Engineer: The target is a Se/S carrier protein-like domain-containing protein from Geotoga petraea, possibly just one domain: MKTTLDLDSVLIIKNYKLISIKKMLDKKGIFSKIYPAPKSILESCAPIITFCSEDAKKIETELNQTAIDFEIEKLEFDIIQELLKK

The starting antibody Fv is: VH: EVQLVESGGGVVQPGGSLRLSCAASGFKSSFSRMHWVRQAPGKGLEWVSVISRSSGTPYYADSVKGRFSISRDDSKNSLYLQMNSLRTEDTALYYCAKRTLPSPGPDGDVSPMLDVWGQGTTVTVSS VL: QSVLTQPPSASGTPGQRVTISCSGSSSKIVDSDINWYQQLPGTAPKLLIYSNNYRQSGVPDRFSGSKSGTSASLAISGLQSEDEADYYCAARLIRNPYVFGGGTKLTVL

Predicted structure:
């Protein structure tokens, strides 16, 4: 069973695509959660999708079937702990 | 300031191999992809390859698939292009390029724009 | 043959407005963001426009971009002799992480 402690990667996409991609991940059974971006990732507070790094290649494969621009990065920190810092 | 410096170009015969390097310095972002782009003499720009820093997954233009291999070494902040089975059509100036993250824009845009380029390194494949 | 089609050349006189088109051979460009690059002779390309119509920092506002359906355009108003260069559109496409157009040589008469 995956928990928020297993969310060690981020998917950064344009805001207007976020809901459709979240729905795609849910349909594929990929565990993910949406958080506001910490400043260490984006200057804006734009939302990002977090996911388990073991799913990174699966996610890239799906997005490469689209023209959607994206970035994927593995976190060097716990996302919840980073957001609790102000 | 992010700077990219390519090296390793030279003259090689068809069928030969060459390894290009791109040294990156002054980075502020760990999230950007790095690309190789080439330009044959008197011709336009041709995208060659990209590698994601996060997944390490490489992608290639059809013209180079199976012959070129992109890689990186995070300890040296370097990007590499191993070029095998070279053809005369591979003769070009080879640039490395990357995007700055976060992308400027109203939504933290992640457009695949390439805003940092090196000066290029010349590869000549001739008999 | 590039997937992104540009006219091979364009020209104008100082002060005029010039447009350079970029079109896809299919509907793939409809969902893509278009970037534009300027390349002066003997130099690396320089980003002008990203995400269809956002101007890169330091680029004069006489450069503008637009996109409609299957076509994108770079417009240069108040043309100057320094604008004589090669111009490329570029985008991510389906199954293609990045593609450049064939390029347009702009001559300032």
């Amino acid at each position: 069973m995956k928990t928020t402690l297993d969310l060690d990667s981020v998917l950064i996409i344009k805001n207007y695509k976020l809901i459709s991609i979240k729905k795609m991940l849910d349909k594929k059974g990929i565990f993910s959660k949406i958080y506001p971006a910490p400043k260490s990732i984006l200057e804006s507070c734009a939302p990002i999708i977090t996911f388990c790094s073991e799913d990174a290649k699966k996610i890239e494969t799906e997005l490469n079937q689209t023209a959607i621009d994206f970035e994927i990065e593995k976190l060097e920190f716990d996302i919840i702990q980073e957001l609790l810092k102000k | 300031e992010v700077q990219l410096v390519e090296s390793g170009g030279g003259v090689v015969q068809p069928g030969g191999s060459l390894r290009l390097s791109c040294a990156a310095s002054g980075f502020k972002s760990s999230f950007s992809r790095m690309h190789w782009v080439r330009q044959a003499p008197g011709k336009g720009l041709e995208w060659v390859s990209v590698i994601s820093r996060s997944s390490g997954t490489p992608y290639y233009a059809d013209s180079v698939k199976g012959r070129f291999s992109i890689s990186r070494d995070d300890s040296k902040n370097s990007l590499y292009l191993q070029m095998n089975s070279l053809r005369t059509e591979d003769t070009a100036l080879y640039y490395c390029a990357k995007r700055t993250l976060p992308s400027p824009g109203p939504d933290g845009d992640v457009s695949p724009m390439l805003d940092v380029w090196g000066q290029g390194t010349t590869v000549t494949v001739s008999s | 043959q590039s997937v992104l089609t540009q006219p091979p050349s364009a020209s104008g006189t100082p002060g005029q407005r010039v447009t350079i088109s970029c079109s896809g051979s299919s509907s793939k460009i409809v969902d893509s963001d278009i970037n534009w690059y300027q390349q002066l002779p003997g130099t690396a390309p320089k980003l002008l426009i990203y995400s269809n119509n956002y101007r890169q920092s330091g680029v004069p506002d006489r450069f503008s971009g637009s996109k409609s359906g299957t076509s994108a355009s770079l417009a240069i108003s108040g043309l100057q002799s320094e604008d004589e260069a090669d111009y490329y559109c570029a985008a991510r496409l389906i199954r293609n992480p990045y593609v450049f157009g064939g390029g347009t040589k702009l001559t300032v008469l």

How does it sit?

Analyst: Structures and binding outcomes alike are a model's in silico predictions, not measurements. Numbering is sequential along each chain, and residues without a chain label are the target's.

Heavy-chain Arg33 and Arg99 form salt bridges with Glu71 and Asp69, respectively. In CDR-H3, heavy-chain Val110 rests on Ile12 and heavy-chain Pro112 on Asp69. CDR-L3 lies along Asn64 to Ala67.

Engineer: What about heavy-chain Thr57 to Asp, Gly108 to Lys and Pro112 to Glu, with light-chain Arg92 to Glu?

Analyst: This candidate comes out behind in the prediction, with no reliable pose. Both new glutamates replace residues touching Asp69 or Phe70, so repulsion from this acidic stretch is plausible, though no mutation is isolated.

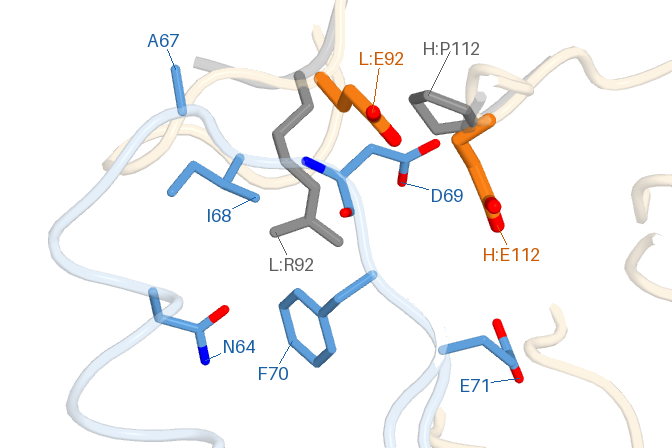
Light-chain Arg92 to Glu and heavy-chain Pro112 to Glu are overlaid on the parent's pose near Asp69 and Phe70, with old side chains gray, new ones orange and target residues blue. Each close-up shows one of several predicted models, with close polar atoms joined by dashes; the discussion ignores those that don't recur across predictions.

Engineer: And light-chain Ser32 to Tyr?

Analyst: The prediction is essentially unchanged. The ring settles against Ala67, which serine only grazes, but light-chain Arg92 trades Asn64 and Phe70 for the Thr66 backbone. The starting design remains the parent.

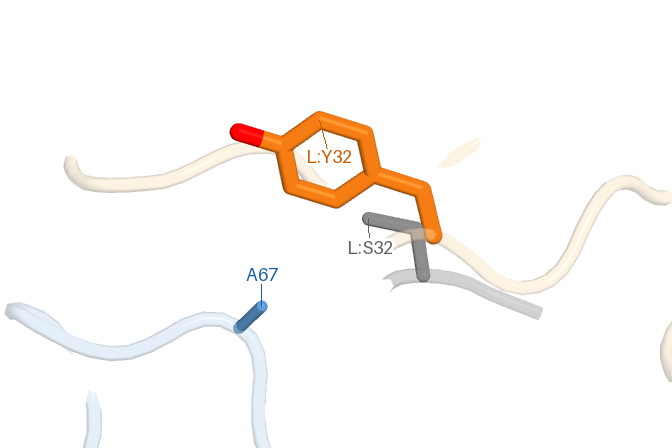
Light-chain Ser32 to Tyr is shown beside Ala67.

Engineer: Heavy-chain Pro112 to Phe?

Analyst: That is computed to be favorable and becomes the parent. Proline lies against Asp69 alone, whereas phenylalanine also reaches Ile12, Ile13, Phe70 and Glu71. The large ring probably fills space between these two target segments.

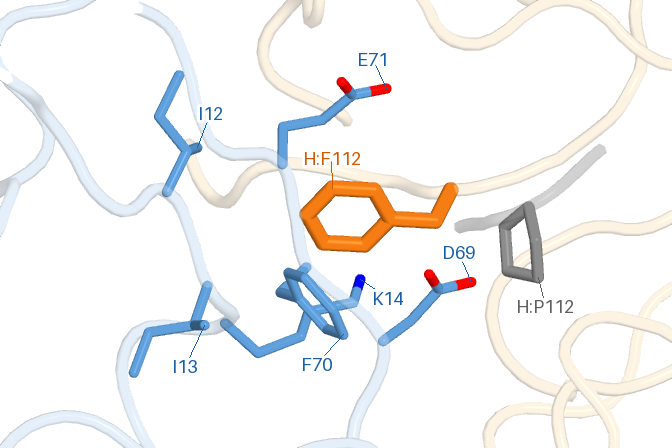
Heavy-chain Pro112 to Phe appears among Ile12, Ile13, Asp69, Phe70 and Glu71.

Engineer: What does heavy-chain Leu101 to Val do?

Analyst: It comes out level and is not kept. This CDR-H3 leucine only brushes Ile41, and valine is similarly loose against Glu71 and Glu73.

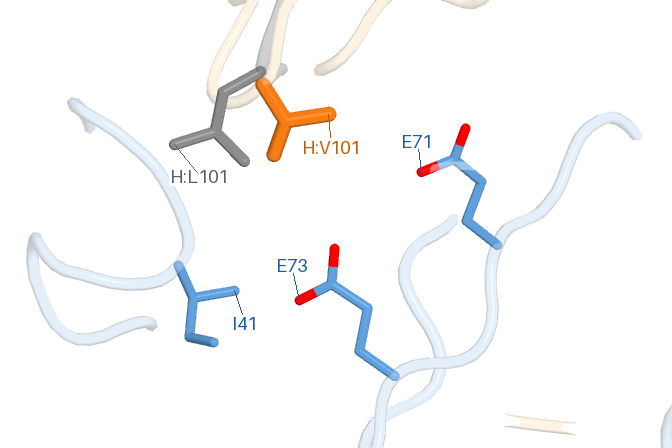
Heavy-chain Leu101 to Val is drawn with Ile41, Glu71 and Glu73.

Engineer: Heavy-chain Phe31 to Leu and Leu101 to Ala, with light-chain Arg92 to Val and Ile94 to Ser?

Analyst: Together they are computed to be unfavorable. Heavy-chain position 31 leaves Glu73, light-chain Val92 cannot make arginine's hydrogen bonds to Asn64 and Ile68, and light-chain Ser94 only skims Gln65 through Ala67. The smaller side chains may collectively cover too little surface.

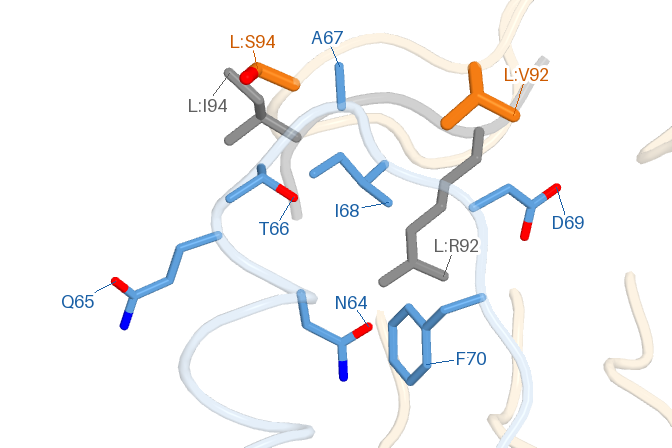
Light-chain Arg92 to Val and Ile94 to Ser face the stretch from Asn64 to Phe70.

Engineer: And heavy-chain Pro102 to Leu?

Analyst: It comes out ahead in the prediction and is carried forward. Local contacts do not explain this: proline touches Leu42, while leucine has no stable partner. Removing proline may let CDR-H3 resettle, and elsewhere heavy-chain Ser55 and Tyr59 gain hydrogen bonds to Glu60.

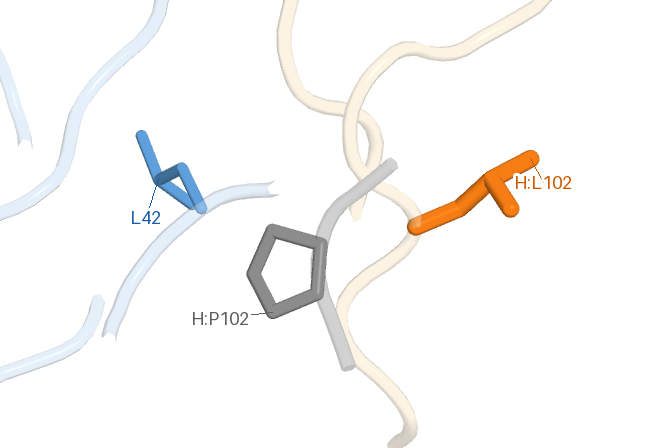
Heavy-chain Pro102 to Leu is shown with Leu42.

Engineer: How about heavy-chain Ser30 to His, Ser55 to Met, Val110 to Gln and Phe112 to Val?

Analyst: The prediction puts this far behind. The serines' hydrogen bonds to Glu73 and Glu60 disappear, heavy-chain position 110 loses Lys14, and heavy-chain Val112 falls short of Phe70 and Glu71. Any of these losses could contribute.

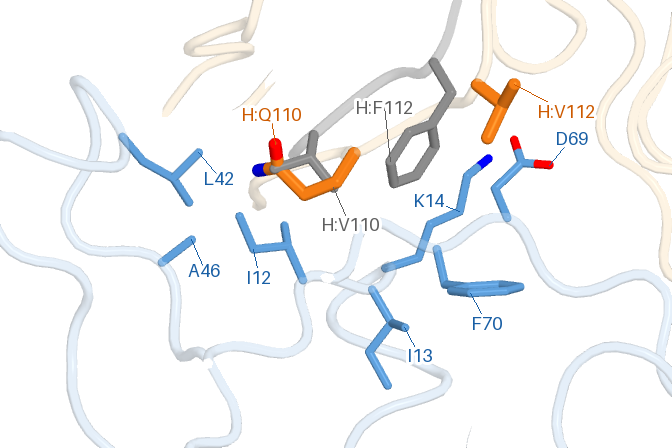
Heavy-chain Val110 to Gln and Phe112 to Val appear with Ile12, Lys14, Leu42, Asp69 and Phe70.

Engineer: Heavy-chain Ser32 to Gly?

Analyst: It is computed to be neutral, so the parent stays. This CDR-H1 serine grazes Glu71, while glycine's backbone hydrogen-bonds to Glu73. CDR-H2 bonds to Glu60 are lost, perhaps cancelling the gain.

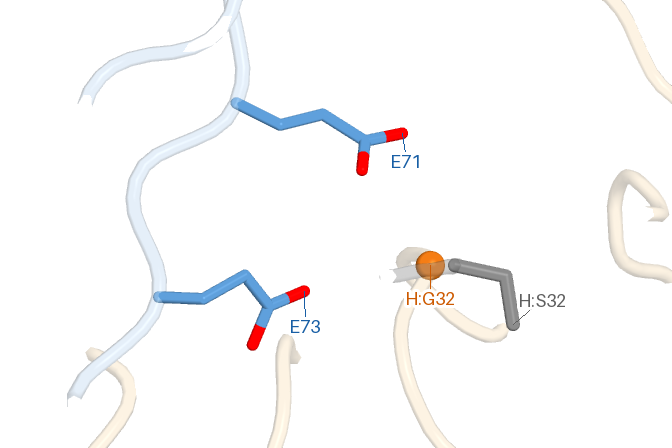
Heavy-chain Ser32 to Gly is shown near Glu71 and Glu73, with the parent overlaid on the new pose.

Engineer: What about light-chain Arg95 to Glu?

Analyst: That falls behind in the prediction. The backbone bond to Asn64 survives, but the hydrogen bond and packing with Gln65 go, suggesting that arginine's long, hydrogen-donating side chain matters.

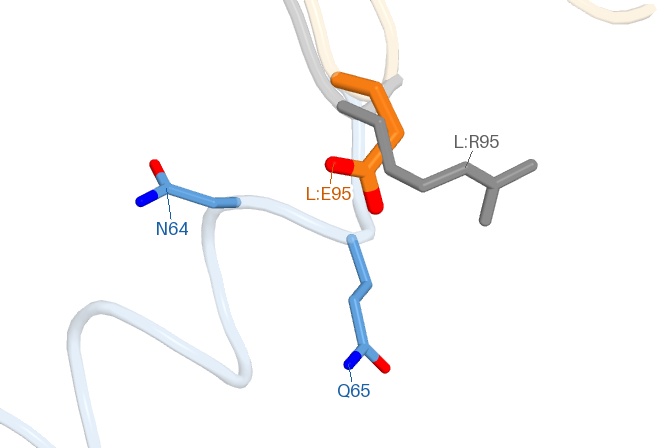
Light-chain Arg95 to Glu is drawn beside Asn64 and Gln65.

Engineer: Heavy-chain Val110 to Glu?

Analyst: It is computed to be strongly unfavorable, and no dependable pose emerges. Valine nestles against Ile12, Lys14 and Leu42, with a backbone hydrogen bond to Lys14. Burying a carboxylate on this largely nonpolar patch is probably costly, despite the nearby lysine.

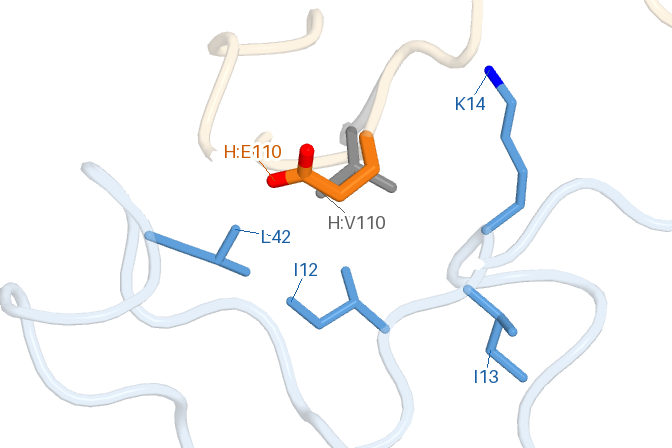
Heavy-chain Val110 to Glu appears with Ile12, Ile13, Lys14 and Leu42.

Engineer: And heavy-chain Ser32 to Gly, Gly56 to Phe, Leu101 to Val and Gly108 to Asn?

Analyst: This candidate comes out ahead in the prediction and becomes the parent. Heavy-chain position 101 shifts from Ile12 to Glu71, heavy-chain Phe112 gains Ile12 and Ile13, and heavy-chain Arg53 forms a salt bridge with Glu76. Heavy-chain Phe56 and Asn108 make no lasting contact, and the other two mutations are neutral alone in earlier candidates, so the credit cannot be assigned.

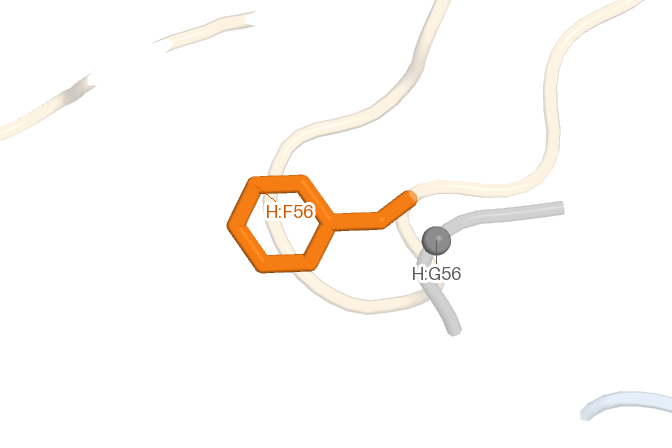
Heavy-chain Gly56 to Phe is shown with no target residue near enough to draw.

Engineer: Heavy-chain Arg33 to Gln, Arg99 to Asp and Ser111 to Thr, with light-chain Arg92 to Lys?

Analyst: They land far behind in the prediction. Heavy-chain Asp99 replaces salt bridges to Asp69 and Glu71 with a negative charge beside Glu71, a likely penalty. However, heavy-chain Gln33 and light-chain Lys92 also lose hydrogen bonds to the target backbone, so the cause may be shared.

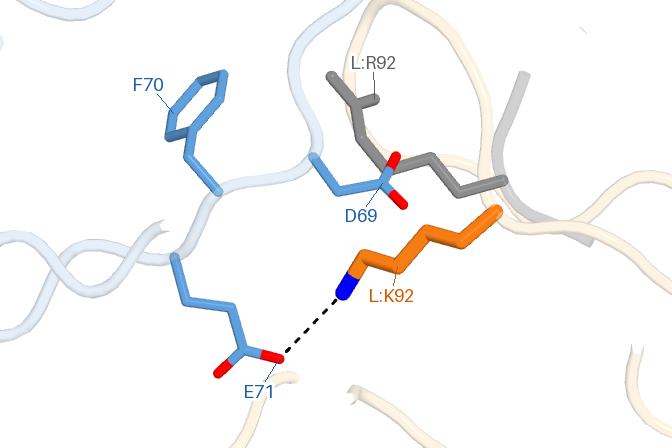
Light-chain Arg92 to Lys appears near Asp69, Phe70 and Glu71, with the parent overlaid on the new pose.

Engineer: What does heavy-chain Phe112 to Asp do?

Analyst: The computed effect is very unfavorable. The ring's packing across both target segments vanishes, leaving aspartate scarcely touching Asp69. This single mutation supports a need for nonpolar bulk here, although lost size and added charge could both matter.

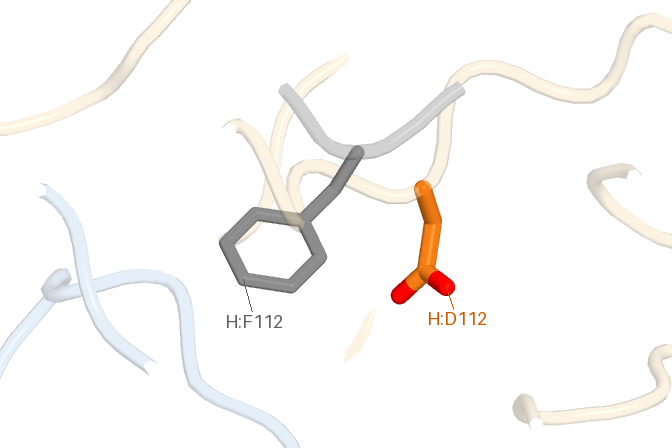
Heavy-chain Phe112 to Asp is shown with the parent overlaid on the new pose and no target residue near enough to draw.

Engineer: Heavy-chain Arg33 to Asn?

Analyst: It ties with the parent in the prediction and is not adopted. Asparagine still lies against Glu71 but loses the hydrogen bonds to Phe70 and Glu71. Those seem dispensable, or offset by new packing elsewhere on Lys14, Leu42 and Lys74.

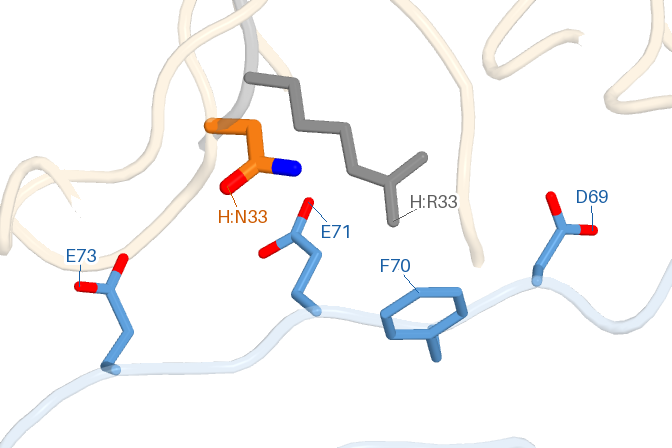
Heavy-chain Arg33 to Asn is drawn with Asp69, Phe70, Glu71 and Glu73.

Engineer: And heavy-chain Asp109 to Ser?

Analyst: Predicted binding hardly moves, and the parent stays. Serine gives up Lys14 but keeps the packing and hydrogen bond with Asn15, so the charge appears unnecessary.

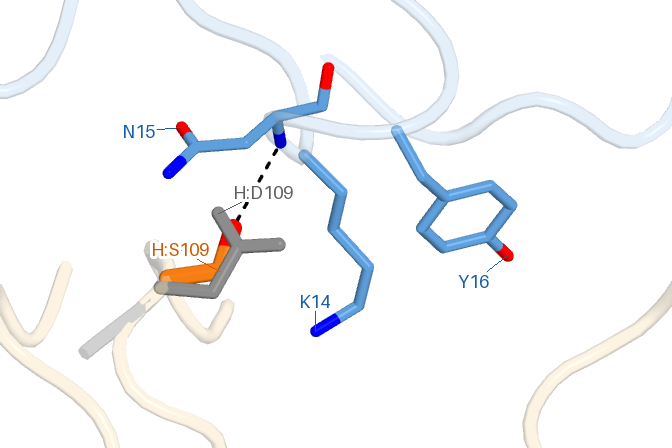
Heavy-chain Asp109 to Ser appears beside Lys14, Asn15 and Tyr16.

Engineer: Heavy-chain Pro104 to Leu?

Analyst: That is computed to be neutral and is left out. Either side chain rests on Ser44, and leucine finds nothing extra.

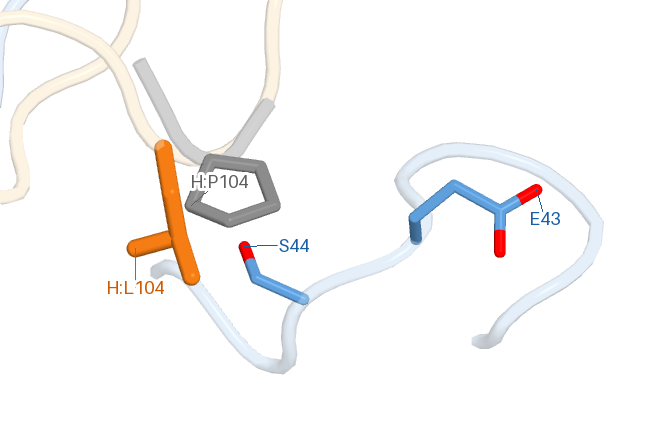
Heavy-chain Pro104 to Leu is shown with Glu43 and Ser44.

Engineer: How about heavy-chain Gly32 to Arg and Arg99 to Gln, with light-chain Ser32 to Arg and Arg92 to Gly?

Analyst: The combination comes out behind in the prediction. Heavy-chain Gln99 hydrogen-bonds to Phe70 and Glu71 but cannot form salt bridges, and light-chain Gly92 loses the bonds to the Leu63, Thr66 and Ile68 backbone. The new arginines apparently do not compensate: heavy-chain Arg32 hardly reaches the target, while light-chain Arg32 bonds to Thr66 but sits near the positive Lys17.

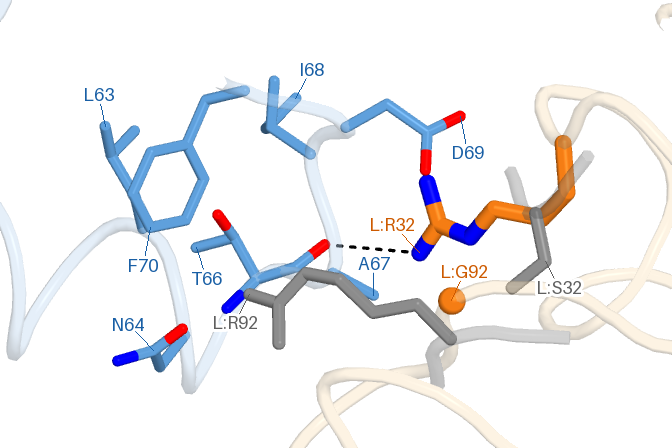
Light-chain Arg92 to Gly and Ser32 to Arg appear with Leu63, Thr66, Ala67, Ile68 and Asp69.

Engineer: Which design is best overall?

Analyst: The one carrying heavy-chain Ser32 to Gly, Gly56 to Phe, Leu101 to Val, Pro102 to Leu, Gly108 to Asn and Pro112 to Phe: VH: EVQLVESGGGVVQPGGSLRLSCAASGFKSSFGRMHWVRQAPGKGLEWVSVISRSSFTPYYADSVKGRFSISRDDSKNSLYLQMNSLRTEDTALYYCAKRTVLSPGPDNDVSFMLDVWGQGTTVTVSS VL: QSVLTQPPSASGTPGQRVTISCSGSSSKIVDSDINWYQQLPGTAPKLLIYSNNYRQSGVPDRFSGSKSGTSASLAISGLQSEDEADYYCAARLIRNPYVFGGGTKLTVL

It comes out far ahead of the start in the prediction, with moderate confidence in the modelled interface.

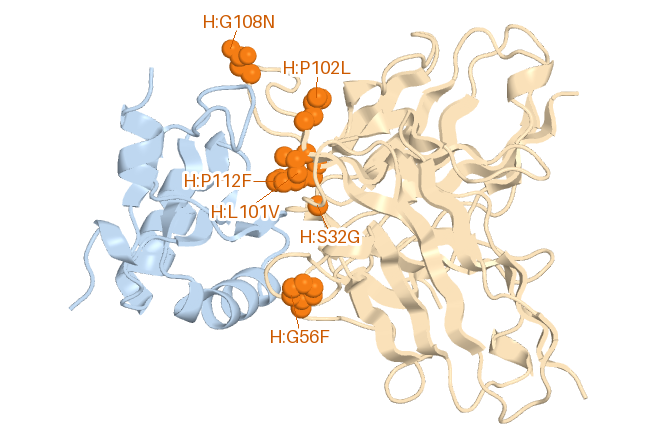
The whole complex shows the target in pale blue, the binder in pale orange and the changed side chains as orange spheres.

Engineer: What does this target want from a binder?

Analyst: The predictions favor nonpolar CDR-H3 anchors: a large aromatic at heavy-chain 112, spanning Ile12, Ile13 and Asp69 through Glu71, and valine at heavy-chain 110 against Ile12. Leucine is preferred to proline at heavy-chain 102, probably indirectly.

Around these, they favor light-chain Arg95 on Gln65. Heavy-chain Arg99 on Asp69 and Glu71, light-chain Arg92 along the target backbone and light-chain Ile94 over Gln65 through Ala67 also look valuable, though that evidence comes only from combined mutations. Heavy-chain positions 33, 104 and 109 tolerate their single replacements.

The predictions argue against shrinking the anchors, and especially against acidic side chains at heavy-chain 110 and 112, light-chain 95, or facing Asp69 and Glu71.